# Designing a minibinder for a gamma-glutamylcyclotransferase

How does a small helical protein grip a surface that mixes charged, polar and greasy side chains, many on loops? This site, on gamma-glutamylcyclotransferase from an Acidimicrobiales bacterium, poses that problem: covering hydrophobic groups pays, but burying charges without partners is costly.

Target: MDHLVFVYGSLMDPAARRETLAHRTSSPAVEPLVVEGWERAWNCLSARTFEVVGAPEGQRFRRLVLGIRPRAGARCEGLVLRVDDRDLAALRRREAAYALTDLSPAAPGGERVVGFVPRPQRTDGLVEVDEPLVVERAYLDRCRSGARRHHLAEAAEELERALGRLRVVDPVPDT

Starting binder, 67 residues: MTIEEIAEELAKAGLKEEGYSKEELIEILEYLQSKGYTLEQLSESVIYDRDFFIEFIKRAKKRYENE

Co-folded model of the target and the binder:
């Protein structure tokens, strides 16, 4: 069965897709897509903490990654992937932090489109985390590369502005 | 899954050994439902995002006790 999966972060990068879908002999079909009524947001908490180059020794930080959330009047430019059931299972394993969500009302043409929206515990302010929140440079660079490679001008511009607005860091390497 | 089934999965995943009773886990899950978490969201979280959800449950207990 074929699925249309909307991606808006690191999976816009072909290398990230190849890594996740390593079982495939060829890349899945991709097309640009804009979903209406949703905005890209740096709102998804990662599970692990880490130390950051240039920060006080021992200080722990928590990584934010991209999600999408409903926003009237907003739009989110990304890619739709045409994938089979095996591909979808692999994506779900990679995207444990996200709930597979029906985005069909937000997509043109009446096609069934699904996407990975952060689970509420990953975005909800009900329970605070102690660590300062940061964006990992390598992750942001993957997203930027994907947007540029697929000529997603709005996404690319948005991600370039993120460099000036977000606390972008390099983690201290584990040995 | 039912609330009771979710509580049982959390207990088995380690919260029983950390001193959480099934009844207490049910109370915390019902608290989360009162804050807008659906049964489907709770079910998926314990299945697919278990480790993060366990830590979230511990933090939610502190919030629940302070309300």
């Amino acid at each position: 069965m074929d699925h249309l999966v909307f991606v808006y972060g690191s999976l816009m990068d072909p290398a990230a897709r190849r890594e996740t879908l390593a079982h495939r002999t060829s890349s899945p079909a991709v097309e640009p897509l804009v979903v209406e009524g949703w905005e890209r947001a740096w709102n998804c908490l990662s599970a692990r903490t880490f130390e950051v180059v240039g920060a006080p020794e021992g200080q722990r930080f928590r990584r934010l990654v991209l999600g999408i959330r409903p926003r009237a009047g907003a739009r989110c430019e990304g890619l739709v992937l045409r994938v089979d059931d095996r591909d979808l299972a692999a994506l779900r394993r990679r995207e444990a932090a996200y709930a597979l969500t029906d985005l069909s009302p937000a997509a043109p043409g009446g096609e069934r489109v699904v996407g990975f929206v952060p689970r509420p515990q990953r975005t909800d302010g009900l329970v605070e985390v102690d660590e300062p929140l940061v964006v990992e440079r390598a992750y942001l660079d993957r997203c930027r590369s994907g947007a540029r490679r697929h000529h997603l001008a709005e996404a690319a511009e948005e991600l370039e502005r993120a460099l000036g607005r977000l606390r972008v860091v390099d983690p201290v390497p584990d040995t | 899954m039912t609330i009771e089934e979710i509580a049982e999965e959390l207990a088995k995943a380690g919260l029983k050994e950390e001193g959480y009773s099934k009844e207490e886990l049910i109370e915390i899950l019902e608290y989360l439902q009162s804050k807008g978490y659906t049964l489907e969201q709770l079910s998926e979280s314990v299945i697919y995002d278990r480790d993060f959800f366990i830590e979230f449950i511990k933090r939610a207990k502190k919030r629940y006790e302070n309300e």

All structures and outcomes here are computed, not measured. Each variant is compared with the parent sequence, the best design so far. Residues belong to the binder unless marked as the target's.

## 1. Y48W/R59K/A60E

Y48 grazes target R92, A96 and R119, and A60 grazes target V127. R59 lies against V127 and hydrogen-bonds to the target's E128 backbone, near the like-charged target R62. Would you keep this variant or drop it?

Result: Drop it; predicted binding suffers. W48 rests on target R92 and R119, but K59 only brushes target E128 and D130, and E60 has no lasting contact. Losing arginine's interactions may outweigh tryptophan's gain.

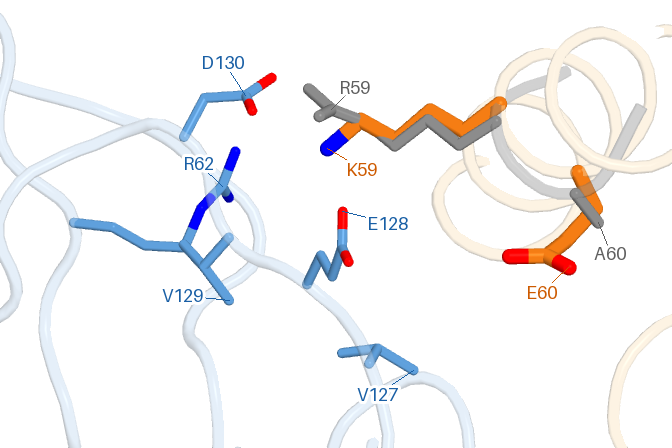
R59K/A60E near target R62, V127 and E128, with old side chains gray, new ones orange and target residues blue. Here and below, any dashes link polar atoms that lie close in one sampled model; only those that persist from model to model count as bonds in the text.

## 2. E30K/R50K/Y64I

These positions, in helices 2 and 4, make no steady target contact. How would the mutations change the interaction?

Result: They likely wouldn't change predicted binding. Y48 settles against target R119, but the new side chains stay off the interface, which may explain why even a charge reversal is tolerated.

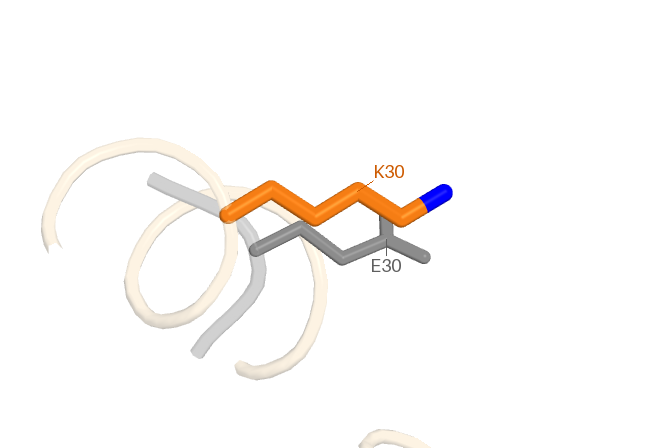
E30K, with no target residue close enough to draw.

## 3. S45H/D49Y

S45 and D49 both hydrogen-bond to target Q121. D49, in a loop, also lies against target R119 and forms a salt bridge with target R122. Does this pair favour binding or disfavour it?

Result: It strongly disfavours predicted binding, leaving no reliable pose. Tyrosine cannot supply the salt bridge, and two bulky rings may crowd the site.

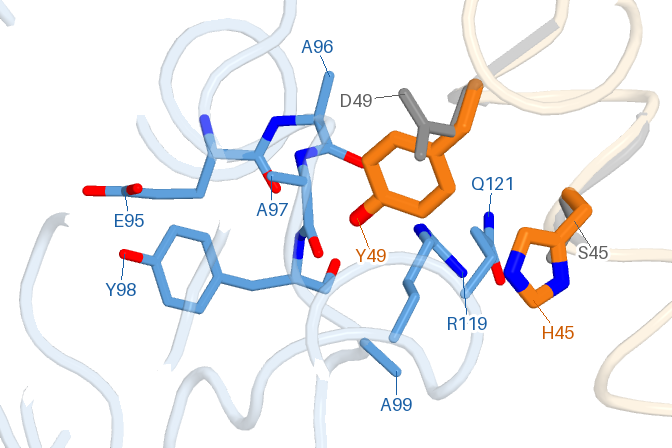
S45H/D49Y overlaid on the parent's pose, near target A96, R119 and Q121.

## 4. E23Q/Y31W

In helix 2, E23 is off the interface and Y31 just reaches target L126. What happens to binding with these mutations?

Result: Predicted binding improves, and this becomes the parent sequence. W31 packs against L126 while Q23 makes no steady contact. The larger ring plausibly covers the leucine better.

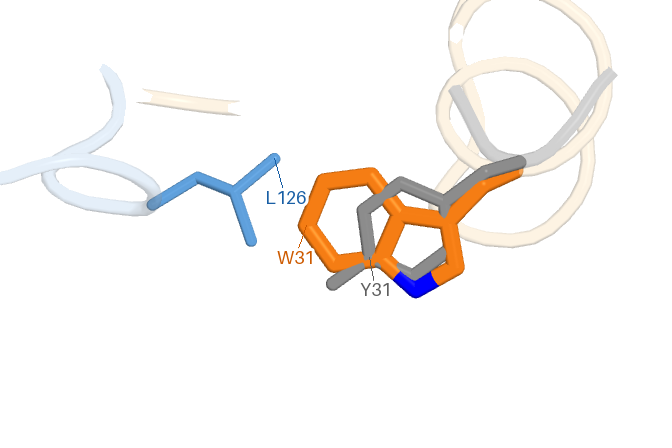
Y31W beside target L126.

## 5. W31Y/V46L

W31 rests on target L126; V46, in helix 3, has no lasting contact. Is this variant predicted to improve on the parent sequence?

Result: No, a step backward. Neither new residue holds the target. Y48 gains packing on target R119, but K35 and R63 lose L126, and F53 loses target Q121. This supports a role for tryptophan, although V46L may contribute.

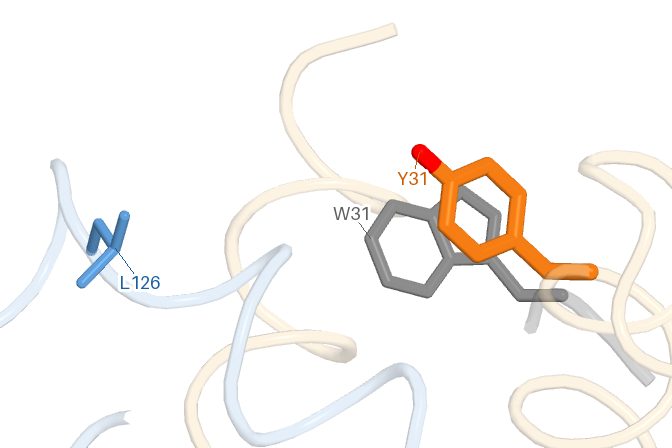
W31Y beside target L126.

## 6. F52H/F56H/R63Q

In helix 4, F52 nestles among target L45, A47, Q121 and R122, F56 covers target Q121 and V127, and R63 hydrogen-bonds to the target's L126 backbone. Keep this variant or drop it?

Result: Drop it; predicted binding suffers badly, with no trustworthy placement. Smaller, more polar histidines probably replace the phenyl rings poorly.

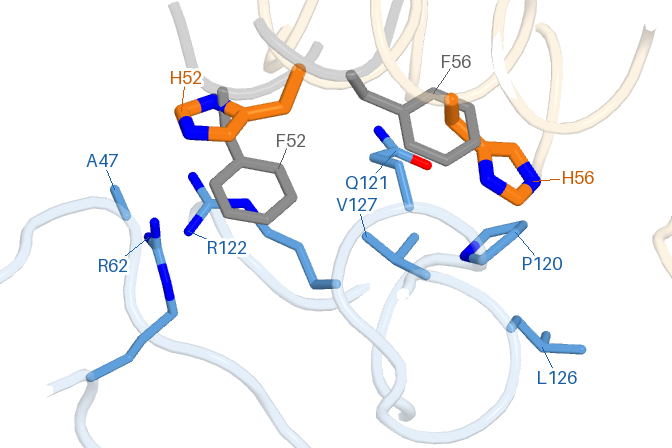
F52H/F56H near target A47, Q121, R122 and V127.

## 7. Q41Y/D49N/F52I

Q41 leans on target P120, while D49 and F52 both engage target R122. How would these mutations change the interaction?

Result: They are predicted to weaken it greatly, and no dependable pose emerges. Asparagine keeps aspartate's shape without its charge, and isoleucine is greasy without being flat. Either loss could matter, as could the bulk of Y41.

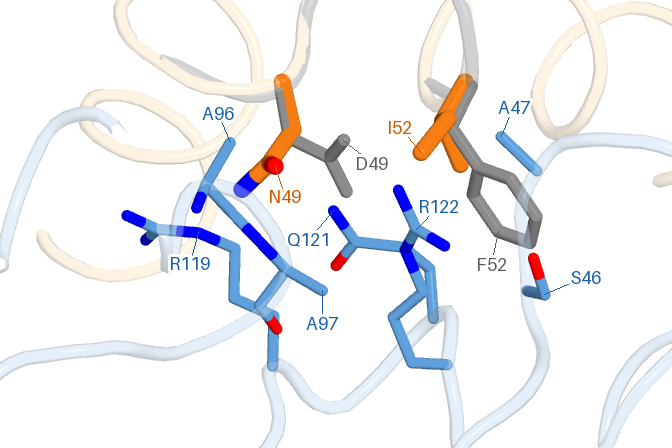
D49N/F52I overlaid on the parent's pose, near target A47, R119, Q121 and R122.

## 8. Y48I/D49Q/A60L

Y48 and A60 touch the target only lightly, whereas D49 engages target R119, Q121 and R122. Does this set favour binding?

Result: It sharply disfavours modelled binding, and the binder's position is uncertain. Glutamine can hydrogen-bond but cannot balance an arginine's charge, making D49Q the leading suspect.

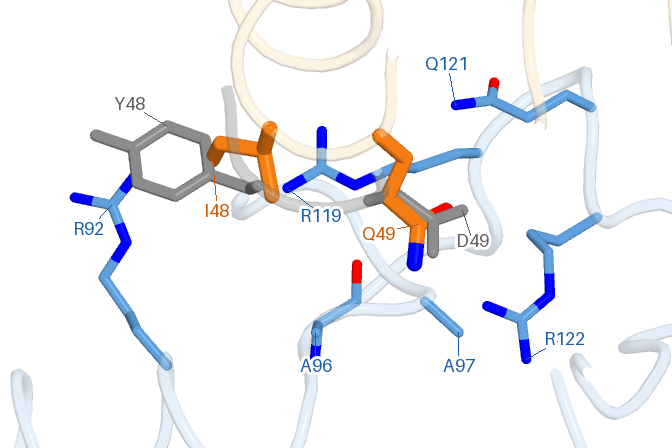
Y48I/D49Q near target R92, R119, Q121 and R122.

## 9. K22L/I54V/R59F

K22 and I54 lack steady contacts. R59 lies on target V127, close to the positive target R62. What happens to binding?

Result: It is predicted to deteriorate. F59 packs against target V127 and E128, and Y48, F56 and R63 gain packing. However, K35 loses target L126, Y37 loses packing on target D124, and R63 loses its backbone hydrogen bond. These losses may outweigh any relief of charge repulsion.

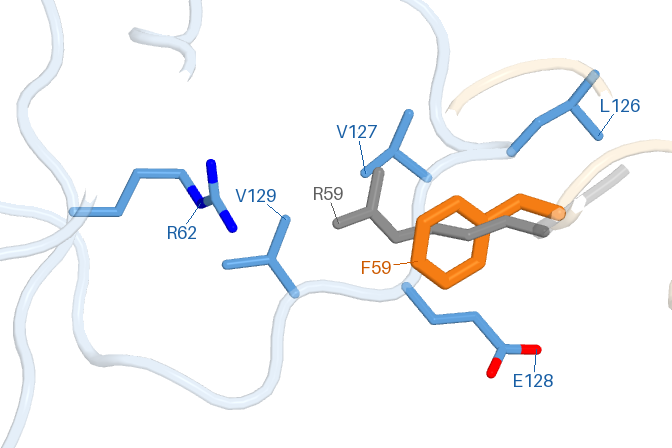
R59F near target R62, V127 and E128.

## 10. L32A/K35R/E44D

L32 grazes target L126, K35 rests on it, and E44 forms a salt bridge with target R119. Is this variant predicted to be an improvement?

Result: No, a large step backward. D44 keeps the salt bridge, but A32 loses contact and R35 only skims L126. Thinner cover of that leucine may contribute, though the contacts hardly explain so large a drop.

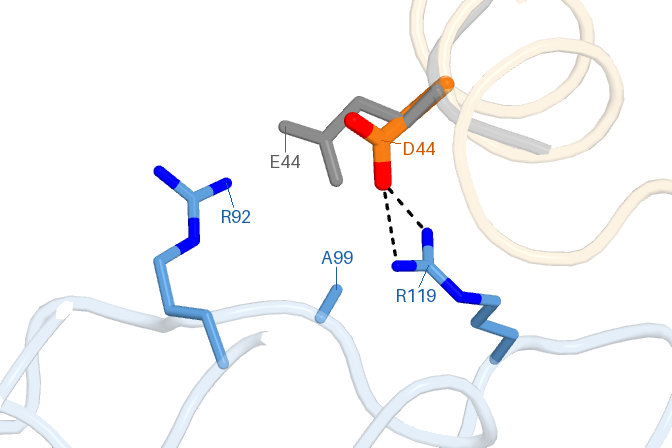
E44D near target R92, A99 and R119.

## 11. D49A/F56Y/R59N

D49 pairs with target R122, while F56 and R59 share target V127. Would you keep this variant?

Result: Drop it; predicted binding falls steeply, with no credible pose. Alanine removes both the salt bridge and the hydrogen bond to target Q121, and the other mutations may disturb packing around V127.

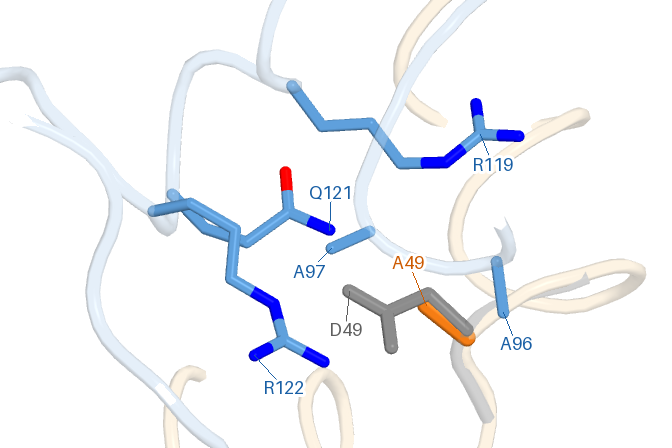
D49A overlaid on the parent's pose, near target R119, Q121 and R122.

## 12. E44Q/D49Y/F52E

E44 and D49 pair with target R119 and R122 respectively, and F52 reaches target L45 and A47. How would these mutations change the interaction?

Result: They would weaken it severely in the prediction, which finds no convincing arrangement. Both original bridging charges disappear, and a glutamate probably suits the partly greasy surroundings of position 52 poorly.

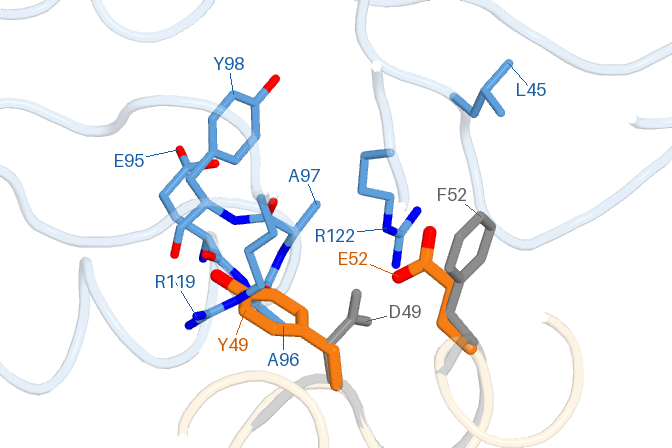
D49Y/F52E overlaid on the parent's pose, near target L45, R119 and R122.

## 13. F52K/F56P

The two phenylalanines, one helical turn apart, both contact target Q121. Does replacing them favour binding or disfavour it?

Result: It heavily disfavours predicted binding; no pose is reliable. Lysine would put positive charge beside target R122, and proline may distort helix 4.

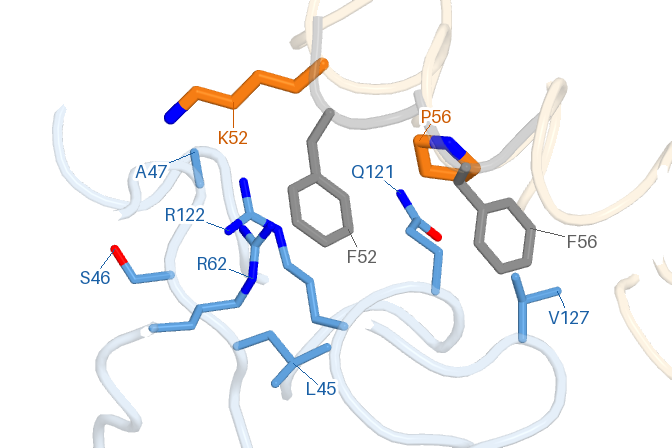
F52K/F56P overlaid on the parent's pose, near target A47, Q121, R122 and V127.

## 14. I26V/S45A/F52Y

I26 is off the interface, S45 hydrogen-bonds to target Q121, and F52 contacts target L45, A47, Q121 and R122. What happens to binding?

Result: Predicted binding improves, giving a new parent sequence. V26 stays clear and A45 only brushes Q121, so serine's hydrogen bond appears dispensable. Y52 keeps its packing on all but target L45. Tyrosine preserves the six-membered ring and adds a hydroxyl that may suit the polar neighbours, though no mutation is isolated.

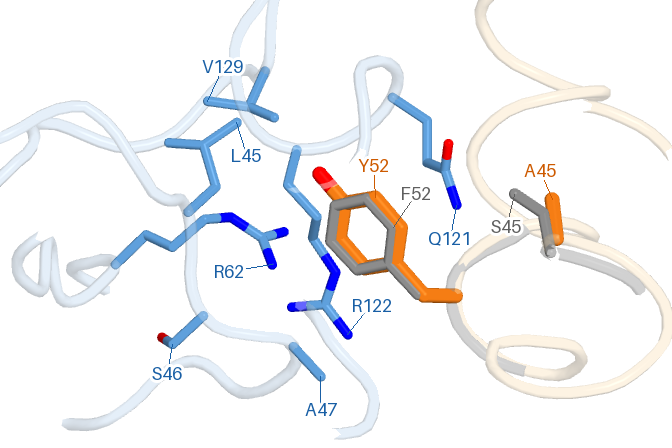
S45A/F52Y near target L45, A47, Q121 and R122.

## 15. Y37A/Q41I/A45L

Y37, in a loop, lies against target P120, Q121 and D124, hydrogen-bonding to D124. Q41 touches P120 and A45 grazes Q121. Is this variant predicted to be an improvement?

Result: No, a major step backward, without a dependable pose. Alanine gives up tyrosine's packing and hydrogen bond, and leucine may be too bulky at position 45.

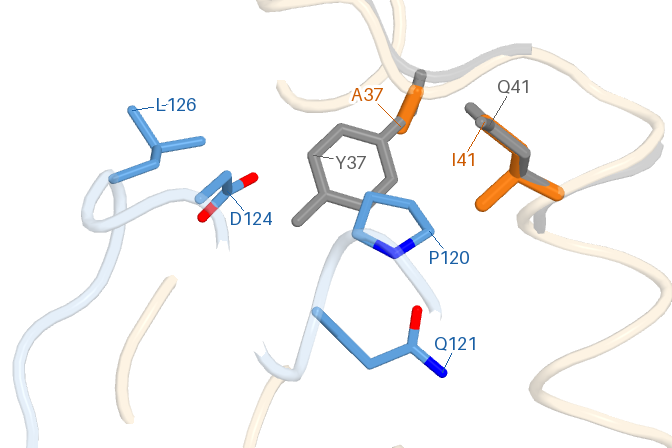
Y37A/Q41I overlaid on the parent's pose, near target P120, Q121 and D124.

## 16. I28V/S43T/Y64M

These residues, in helices 2, 3 and 4, have no lasting target contacts. Keep this variant or drop it?

Result: Keep it; predicted binding improves, and it becomes the parent sequence. The replacements also stay off the interface, so contacts do not explain the gain.

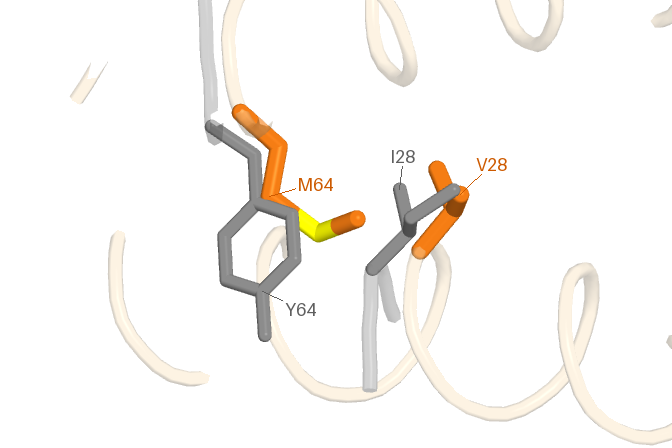
I28V/Y64M, with no target residue close enough to draw.

## What does this target want from a binder?

The best design comes from variant 16 and also carries the mutations of variants 4 and 14. Its interface is confidently modelled, and it is predicted to bind far better than the starting binder.

Final binder: MTIEEIAEELAKAGLKEEGYSKQELVEVLEWLQSKGYTLEQLTEAVIYDRDYFIEFIKRAKKRMENE

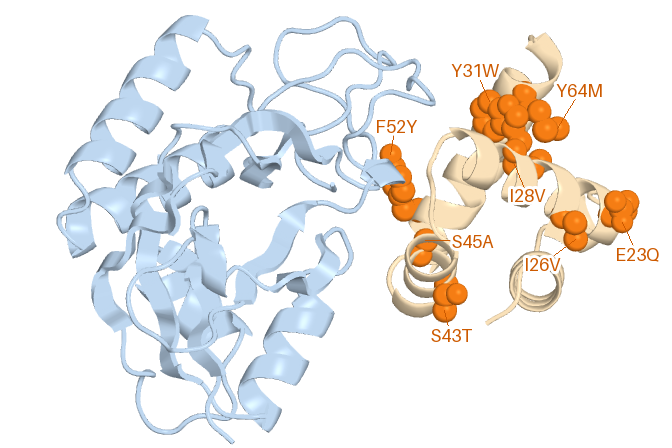
The final complex, with the target pale blue, the binder pale orange and side chains that differ from the start as orange spheres.

The predictions favour acids facing the target's arginines: E44 for R119 and D49 for R122. Every variant lacking D49 fares far worse, although each carries other mutations too.

They also favour large rings along the target's P120–V127 stretch. Y52 contacts target A47, Q121 and R122 and, in the final design, hydrogen-bonds to the Q121 backbone. Y37 does likewise at that backbone and also bonds to target D124. F56 covers target Q121 and V127, and W31 joins K35 on target L126. Q41 against target P120 and R59 against target V127 complete the interface.

The predictions argue against neutralizing position 49, putting bulk at 45, stripping the rings from 37, 52 or 56, or thinning the cover on target L126. Even R59, despite its like-charged neighbour, appears best left in place.